The target was an AMP-binding enzyme C-terminal domain-containing protein from Endopterygota.

Its sequence, with residues cited unprefixed: MAASTRAVSPTELENLILEIEGIIDAAVVGVPDDLAGEVPRAYVVTKPGQNLNEEDIQKFVSSKVTHYKKLAGGVKFINSIPRNPSGKILRNELKIQHS

The starting antibody Fv, with heavy (H:) and light (L:) chains each numbered sequentially: VH: QVQLVQSGAEVKKPGSSVKVSCKASGGDIYFFRISWVRQAPGQGLEWMGWIVRLNDSTNYAQKFQGRVIITADESSNTAYMELNSLKSEDTAVYYCAKVRVEYDRLNPGYASIYIDIWGQGTMVTVSS VL: DIVLTQTPLSLPVSLGDQASISCRSSQSVLDSDGNSFLHWYLQKPGQSPKLLIYKVSNRFSGVPDRFSGSGSGTDFTLKISRVEAEDLGVYFCSQSDHDGRITFGAGTKLELK

Here is the predicted structure of the unmutated complex.
Amino acid sequence: MAASTRAVSPTELENLILEIEGIIDAAVVGVPDDLAGEVPRAYVVTKPGQNLNEEDIQKFVSSKVTHYKKLAGGVKFINSIPRNPSGKILRNELKIQHS
Amino acid sequence: QVQLVQSGAEVKKPGSSVKVSCKASGGDIYFFRISWVRQAPGQGLEWMGWIVRLNDSTNYAQKFQGRVIITADESSNTAYMELNSLKSEDTAVYYCAKVRVEYDRLNPGYASIYIDIWGQGTMVTVSS
Amino acid sequence: DIVLTQTPLSLPVSLGDQASISCRSSQSVLDSDGNSFLHWYLQKPGQSPKLLIYKVSNRFSGVPDRFSGSGSGTDFTLKISRVEAEDLGVYFCSQSDHDGRITFGAGTKLELK
């Protein structure tokens, strides 16, 4: 298969996750992996009372992409995604705060 | 890429019912908000209702309350809109539509809600 | 309920003209950043509507930069800097309330003189 199916950007994965009803915010970062070097992890914020789990997020992402584009670093549910005043995601702060 | 493909045109008699299907591809309809919008010939767009299968929730426009039923079947990845007690005024093109909801991160009771993907439309003609 | 009033309802143009379409909302609906929830759709002849501009001024993917949206509060404008043949059709403004109930303006038909 073409290597392009493995080149999904964090922003592309974030936009996919945001298509799920009840997701308020999403951020995807690379995290260390012993085999692949770096794998994508998602941090998500849901509406209060939304009944979503990691399996739901992974199933949705898998339905839209090949297996090479899954969230191999997992999914973490957090209360807010850190951003600077311009709205940019503070990706290093995410890794530190929620490793 | 998400696509919505609707069932074919229908001709119905007054007093009957119609059920229009909307099959999604490129995504799992279980997680989407799907709206139905109709357009009478030469007229504007009229929102009918939405469904979110994930939450088992629906919302119908007051005009259609009691006549419209919107459902979704995740196993076939298909949404449906059924309109009962048809009248000649129900002659229209019926669209299914995927809705994007962009929450206000600080006040998540506020959201920007807009249609990003439309089906091709289904003409329903009600005549005797 | 939100009411959207579009003007004009018919806009005859020559190719290359500028075009301006107005939408007035009965309610001022803003997010915490002060952004309005007004959107624009284009329906070309014989086609389904397509998203053109979302959240007042954001062009959807593939929309040429000759399209621009502006406005605040209750008054919004869509402009086309140089009308092309592919721009002909009916333009609808739209807002949604917080329950996801979508309102459309009556539409503005952009057509050749």

None of these binders was made or tested, and every structure and binding effect is a prediction.

We began with H:Phe31Gln/H:Val52Lys. In CDR-H1, H:Phe31 lay against Ile20, Asp56 and Phe60, while H:Val52 in CDR-H2 touched Glu21. The prediction flagged this mutant as probably far looser than its parent, the starting design. The lysine gained a salt bridge to Glu21 and a hydrogen bond to Gln50, and the glutamine bonded to Asp56's backbone but lost Ile20. Perhaps polar bonds could not repay the lost aromatic packing, though either replacement could have been responsible.

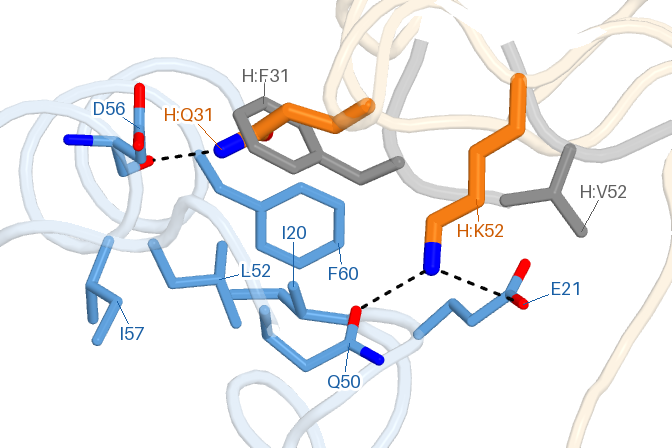
H:Phe31Gln/H:Val52Lys near Ile20, Glu21, Asp56 and Phe60, with old side chains gray, new ones orange and target residues blue. The close-ups each come from a single predicted structure, whose polar contacts are dashed; only those that persist from model to model count as bonds in the text.

Next came H:Ile113Met, at a CDR-H3 position with no steady target contact. This mutant was predicted to associate more readily, and became the parent. The methionine made no steady contact either, though H:Val101 now touched Glu21 and H:Phe31 lost Ile20. The contacts did not really explain the gain.

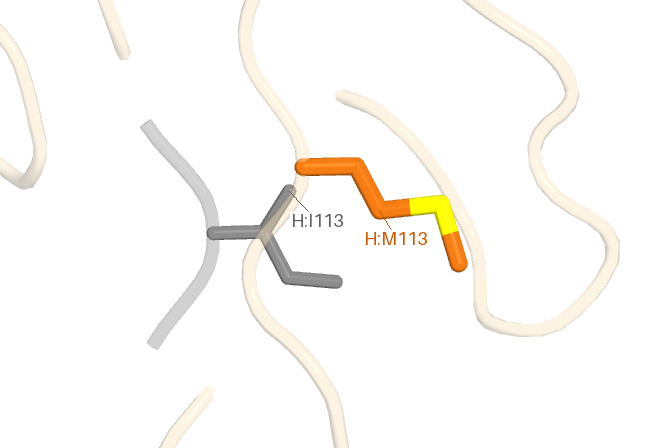
H:Ile113Met, with no target residue close enough to draw.

H:Leu54Ile/H:Asn55Ser changed CDR-H2, where the leucine rested on Leu52 and the asparagine hydrogen-bonded to Gln50. The mutant was expected to lose much affinity. Isoleucine kept Leu52, but the shorter serine only grazed Gln50, and CDR-H3 lost contacts with Glu19, Glu21 and Gly22. Those scattered losses may have mattered more than either side chain itself.

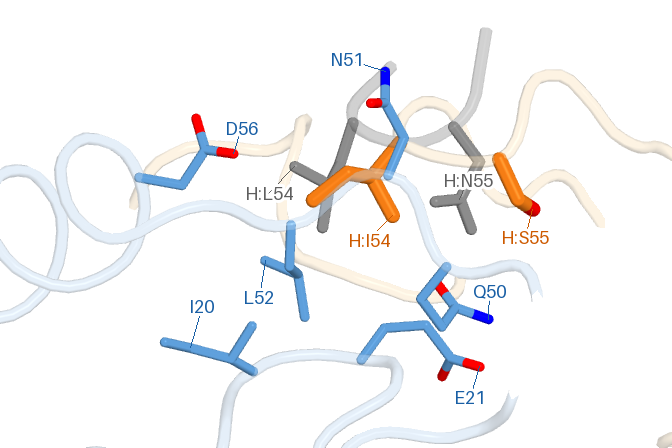
H:Leu54Ile/H:Asn55Ser near Gln50, Asn51 and Leu52.

H:Arg33Met replaced the CDR-H1 arginine that formed a salt bridge with Glu21. It showed sharply reduced binding in the prediction, and no reliable placement on the target emerged. Methionine is long but uncharged, so pairing with that glutamate probably anchored the complex.

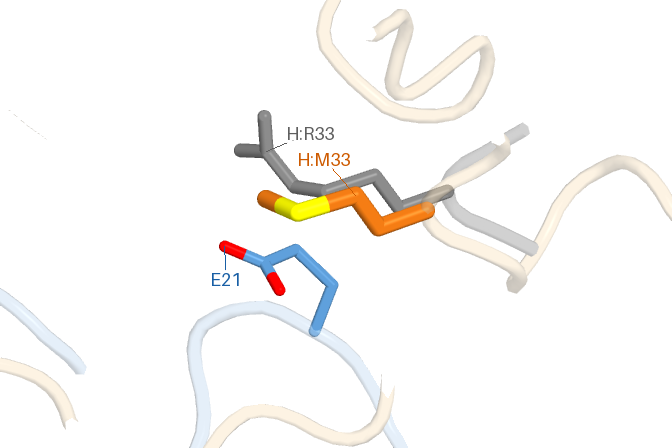
H:Arg33Met beside Glu21.

H:Leu54Ile/L:Gly100Glu again replaced the leucine on Leu52, along with a CDR-L3 glycine that had no steady contact. Its modelled grip was looser than the parent's. The isoleucine added a backbone hydrogen bond to Asn51, and the glutamate paired with Lys47. However, H:Arg33 now sat near that like-charged lysine, and H:Tyr103 lost its Gly22 bond and Ile23 contact, which may have outweighed the gains.

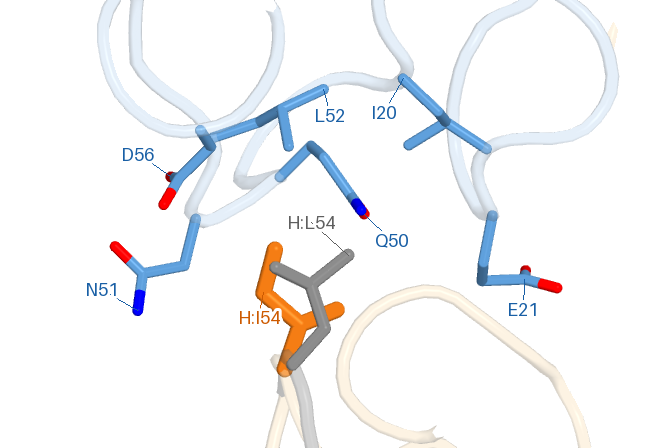
H:Leu54Ile near Glu21, Asn51 and Leu52.

We then came to H:Phe31Trp/H:Arg100Leu/H:Tyr103Arg/H:Pro108Leu. H:Phe31 had touched Asp56, Lys59 and Phe60. In CDR-H3, H:Arg100 met Glu19, H:Tyr103 covered Gly22 through Ile24 and Lys47, and H:Pro108 rested on Ile24. The prediction flagged this mutant as probably far looser, with no dependable binding geometry. Four contact residues had changed size or charge together, so none could be singled out.

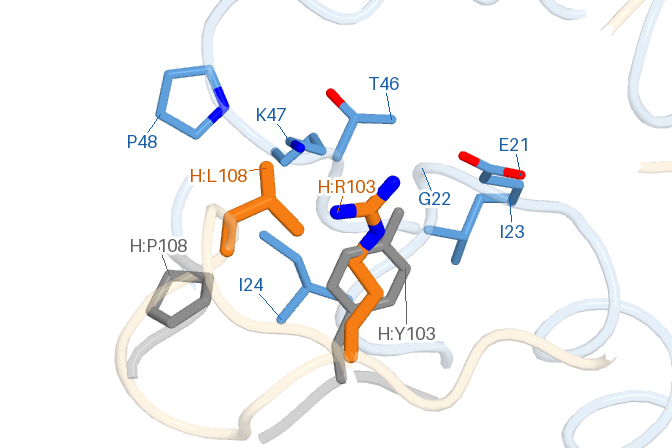
H:Tyr103Arg/H:Pro108Leu near Gly22, Ile24 and Lys47, with the mutant laid onto the parent's pose.

H:Phe32Tyr/H:Leu54Ile combined a CDR-H1 phenylalanine then lacking steady contact with the leucine on Leu52. It was computed to associate more readily, and became the parent. The tyrosine lay against Phe60, while the isoleucine touched Glu21, Gln50 and Leu52 and formed backbone bonds with Asn51. H:Tyr30 also bonded to Asn51's backbone, and H:Phe31 reached Leu52. The two loops seemed to fit better together, since isoleucine had brought no gain in its earlier pairings.

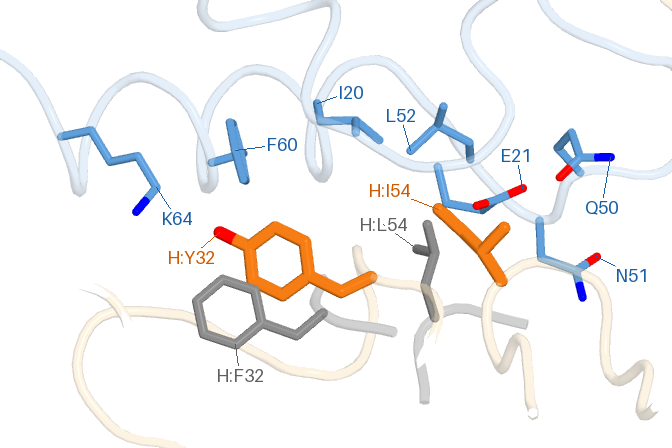
H:Phe32Tyr/H:Leu54Ile near Glu21, Asn51, Leu52 and Phe60.

H:Ile54Leu/H:Val101Thr reversed that isoleucine, with its contacts to Glu21 and Gln50 through Leu52, and replaced a CDR-H3 valine that brushed Leu18 and Glu21. The mutant was expected to keep roughly the same affinity, so the parent stayed. Threonine's hydroxyl offered Glu21 a hydrogen bond, while leucine lost Glu21 and Gln50, and the H:Tyr30 bond disappeared. Gains and losses may have cancelled.

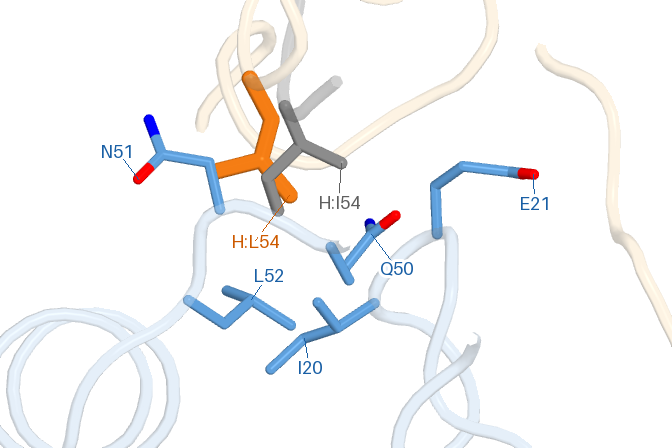
H:Ile54Leu near Gln50, Asn51 and Leu52.

In H:Asn55Ser/H:Val101Thr/H:Glu102His/L:Phe37Tyr, the asparagine had bonded to Gln50 and the valine had brushed Leu18 and Glu21. The CDR-H3 glutamate and CDR-L1 phenylalanine had no steady contacts. This mutant showed improved predicted binding, and all four replacements were carried forward. Threonine again bonded to Glu21, serine skimmed Gly49 and Gln50, and H:Asp56 gained a bond to Asn51, while the histidine and tyrosine stayed clear. The new bonds plausibly helped, but no replacement was isolated. Evidently the asparagine's bond to Gln50 was dispensable here.

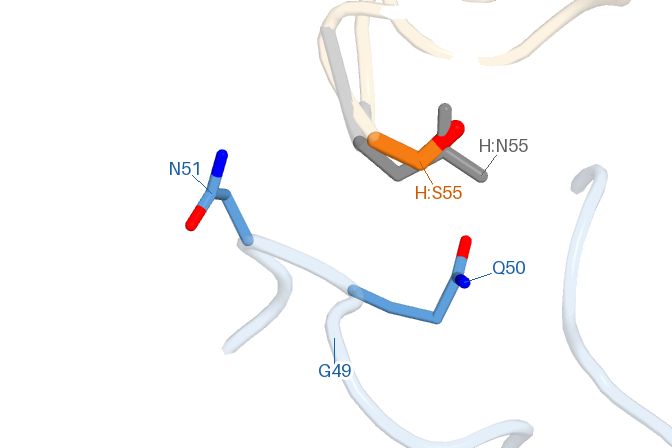
H:Asn55Ser near Gly49, Gln50 and Asn51.

L:Gly100Glu then appeared alone, replacing the glycine that lacked steady contact. Its predicted grip was about as tight as before, and it was not kept. The salt bridge to Lys47 formed again, but such a pair may barely repay the cost of drawing two charges out of water.

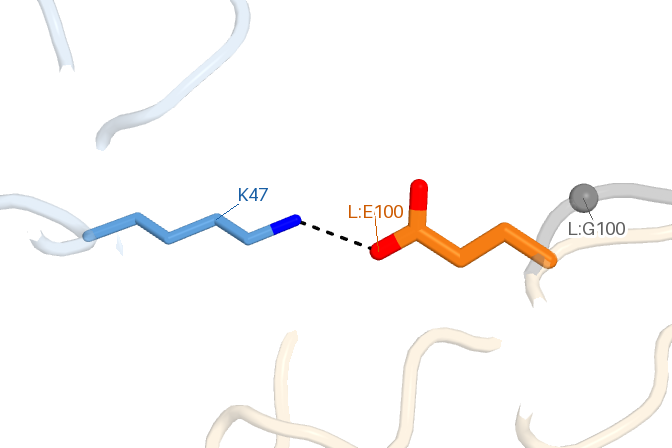
L:Gly100Glu beside Lys47.

H:Phe31Ile/H:Asp104Thr replaced the ring now lying on Ile20, Leu52, Asp56 and Phe60, plus a CDR-H3 aspartate that grazed Ile24. The prediction flagged it as probably much looser. Isoleucine kept Ile20 and Phe60 and reached Glu19, but lost Leu52 and Asp56, while threonine still only grazed Ile24. The antibody shifted, losing the contacts of H:Gly26, H:Tyr30 and H:Tyr32 despite a new salt bridge from H:Asp28 to Lys64. A smaller, branched side chain may have filled the ring's space poorly, though the threonine could have contributed.

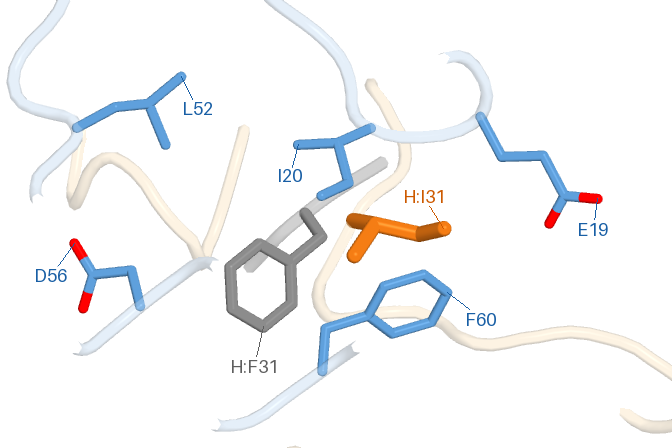
H:Phe31Ile near Glu19, Ile20, Leu52, Asp56 and Phe60.

H:Ile54Trp/H:Tyr103Phe changed the isoleucine running along Gln50 through Leu52, and the tyrosine that hydrogen-bonded to Glu21 and touched Gly22, Ile24 and Lys47. It was predicted to associate far less readily, and no trustworthy complex emerged. Tryptophan may have crowded the target loop, the missing hydroxyl may have cost the Glu21 bond, or both.

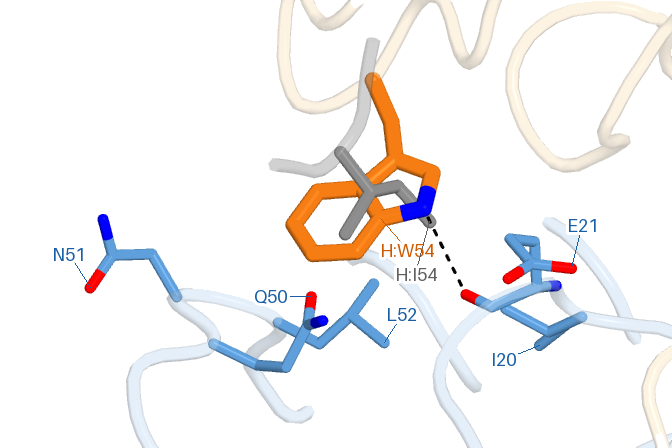
H:Ile54Trp near Glu21, Gln50, Asn51 and Leu52.

H:Tyr110Ile/H:Ser112Thr altered two CDR-H3 residues without steady target contacts. The mutant was expected to retain about the parent's affinity and was not adopted. Neither new side chain engaged the target, which probably explained the tolerance.

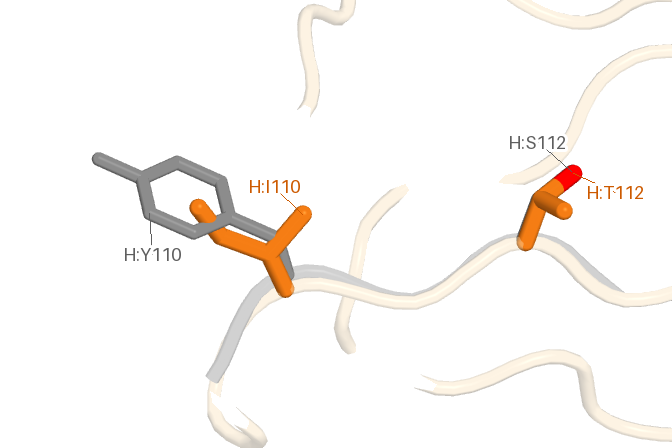
H:Tyr110Ile/H:Ser112Thr, with no target residue close enough to draw.

H:Arg105Met removed a CDR-H3 charge that paired with Asp25 but also sat near Arg83. It showed reduced binding in the model, so the parent stayed. Methionine lay against Ile24, Asp25 and Arg83 but could form no salt bridge. The attraction to Asp25 was apparently worth more than the extra packing and relief from repulsion.

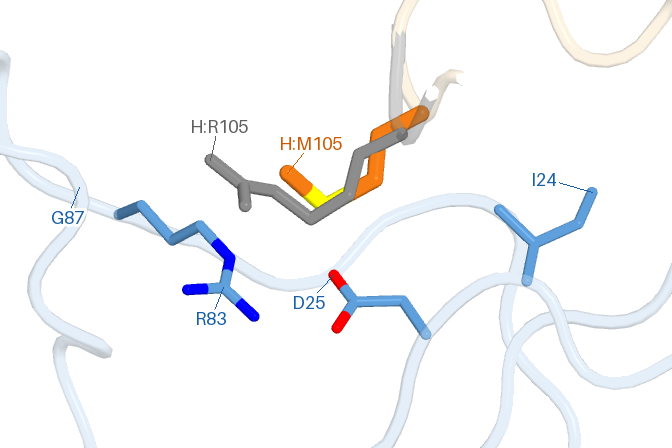
H:Arg105Met near Ile24, Asp25 and Arg83.

H:Tyr103Arg, on its own, replaced the tyrosine bonded to Glu21 and resting on Gly22, Ile24 and Lys47. Its computed grip was far looser. Arginine kept Ile24 and bonded to Ile23's backbone, but lost Glu21 and Gly22. Both it and H:Arg33 lay near Lys47, so repulsion probably compounded the loss of the ring and its hydroxyl.

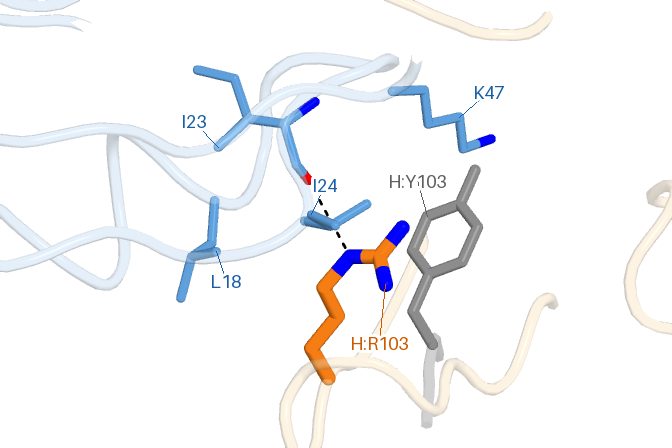
H:Tyr103Arg near Ile23, Ile24 and Lys47, with the parent laid onto the mutant's pose.

H:Phe31Tyr/H:Asp104Tyr replaced the ring on Ile20, Leu52, Asp56 and Phe60, and the aspartate at the edge of Ile24. The prediction flagged it as probably far looser, with no convincing placement. A hydroxyl in a largely nonpolar patch, or added bulk in CDR-H3, might have been responsible.

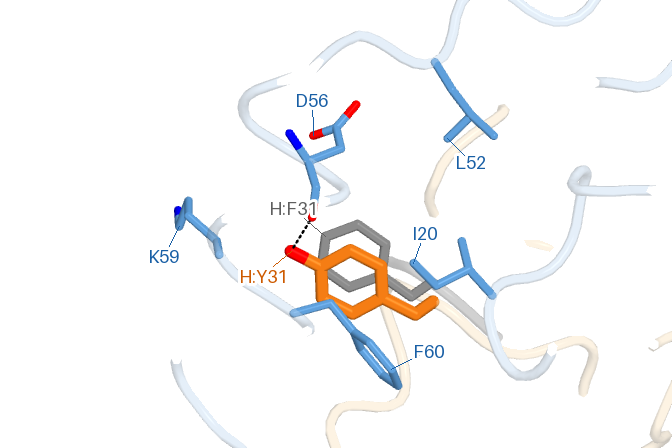
H:Phe31Tyr near Ile20, Leu52, Asp56 and Phe60.

The best design overall therefore carried H:Phe32Tyr/H:Leu54Ile/H:Asn55Ser/H:Val101Thr/H:Glu102His/H:Ile113Met/L:Phe37Tyr. It was predicted to bind far better than the start, with a confidently modelled interface.

Its sequence: VH: QVQLVQSGAEVKKPGSSVKVSCKASGGDIYFYRISWVRQAPGQGLEWMGWIVRISDSTNYAQKFQGRVIITADESSNTAYMELNSLKSEDTAVYYCAKVRTHYDRLNPGYASMYIDIWGQGTMVTVSS VL: DIVLTQTPLSLPVSLGDQASISCRSSQSVLDSDGNSYLHWYLQKPGQSPKLLIYKVSNRFSGVPDRFSGSGSGTDFTLKISRVEAEDLGVYFCSQSDHDGRITFGAGTKLELK

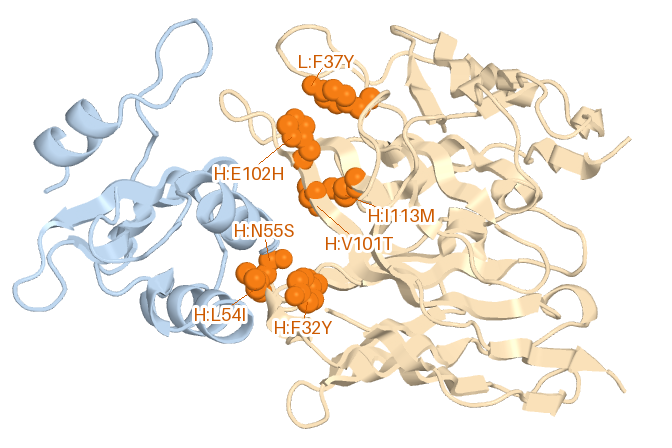
The final complex, with the target pale blue, the binder pale orange and side chains differing from the start as orange spheres.

So what did this target want? The predictions favored a heavy-chain interface centered on Glu21, with a positive charge from H:Arg33 and hydroxyls from H:Thr101 and H:Tyr103. A second arginine, H:Arg105, suited Asp25, while H:Arg100 and H:Pro108 rested on Glu19 and Ile24.

They also favored phenylalanine at H:31 against Ile20, Leu52 and Phe60, with H:Tyr32 alongside. Every mutant replacing that phenylalanine fared far worse, although each carried other changes. At H:54, a medium aliphatic side chain suited Leu52 while its backbone bonded to Asn51, supported by H:Tyr30 and H:Asp56.

The predictions argued against neutralizing H:Arg33 or H:Arg105, against bringing more positive charge near Lys47 and, less certainly, against extra bulk at H:31 or H:54. An added salt bridge was not enough to improve predicted binding, and the same replacement could fare differently depending on its partners.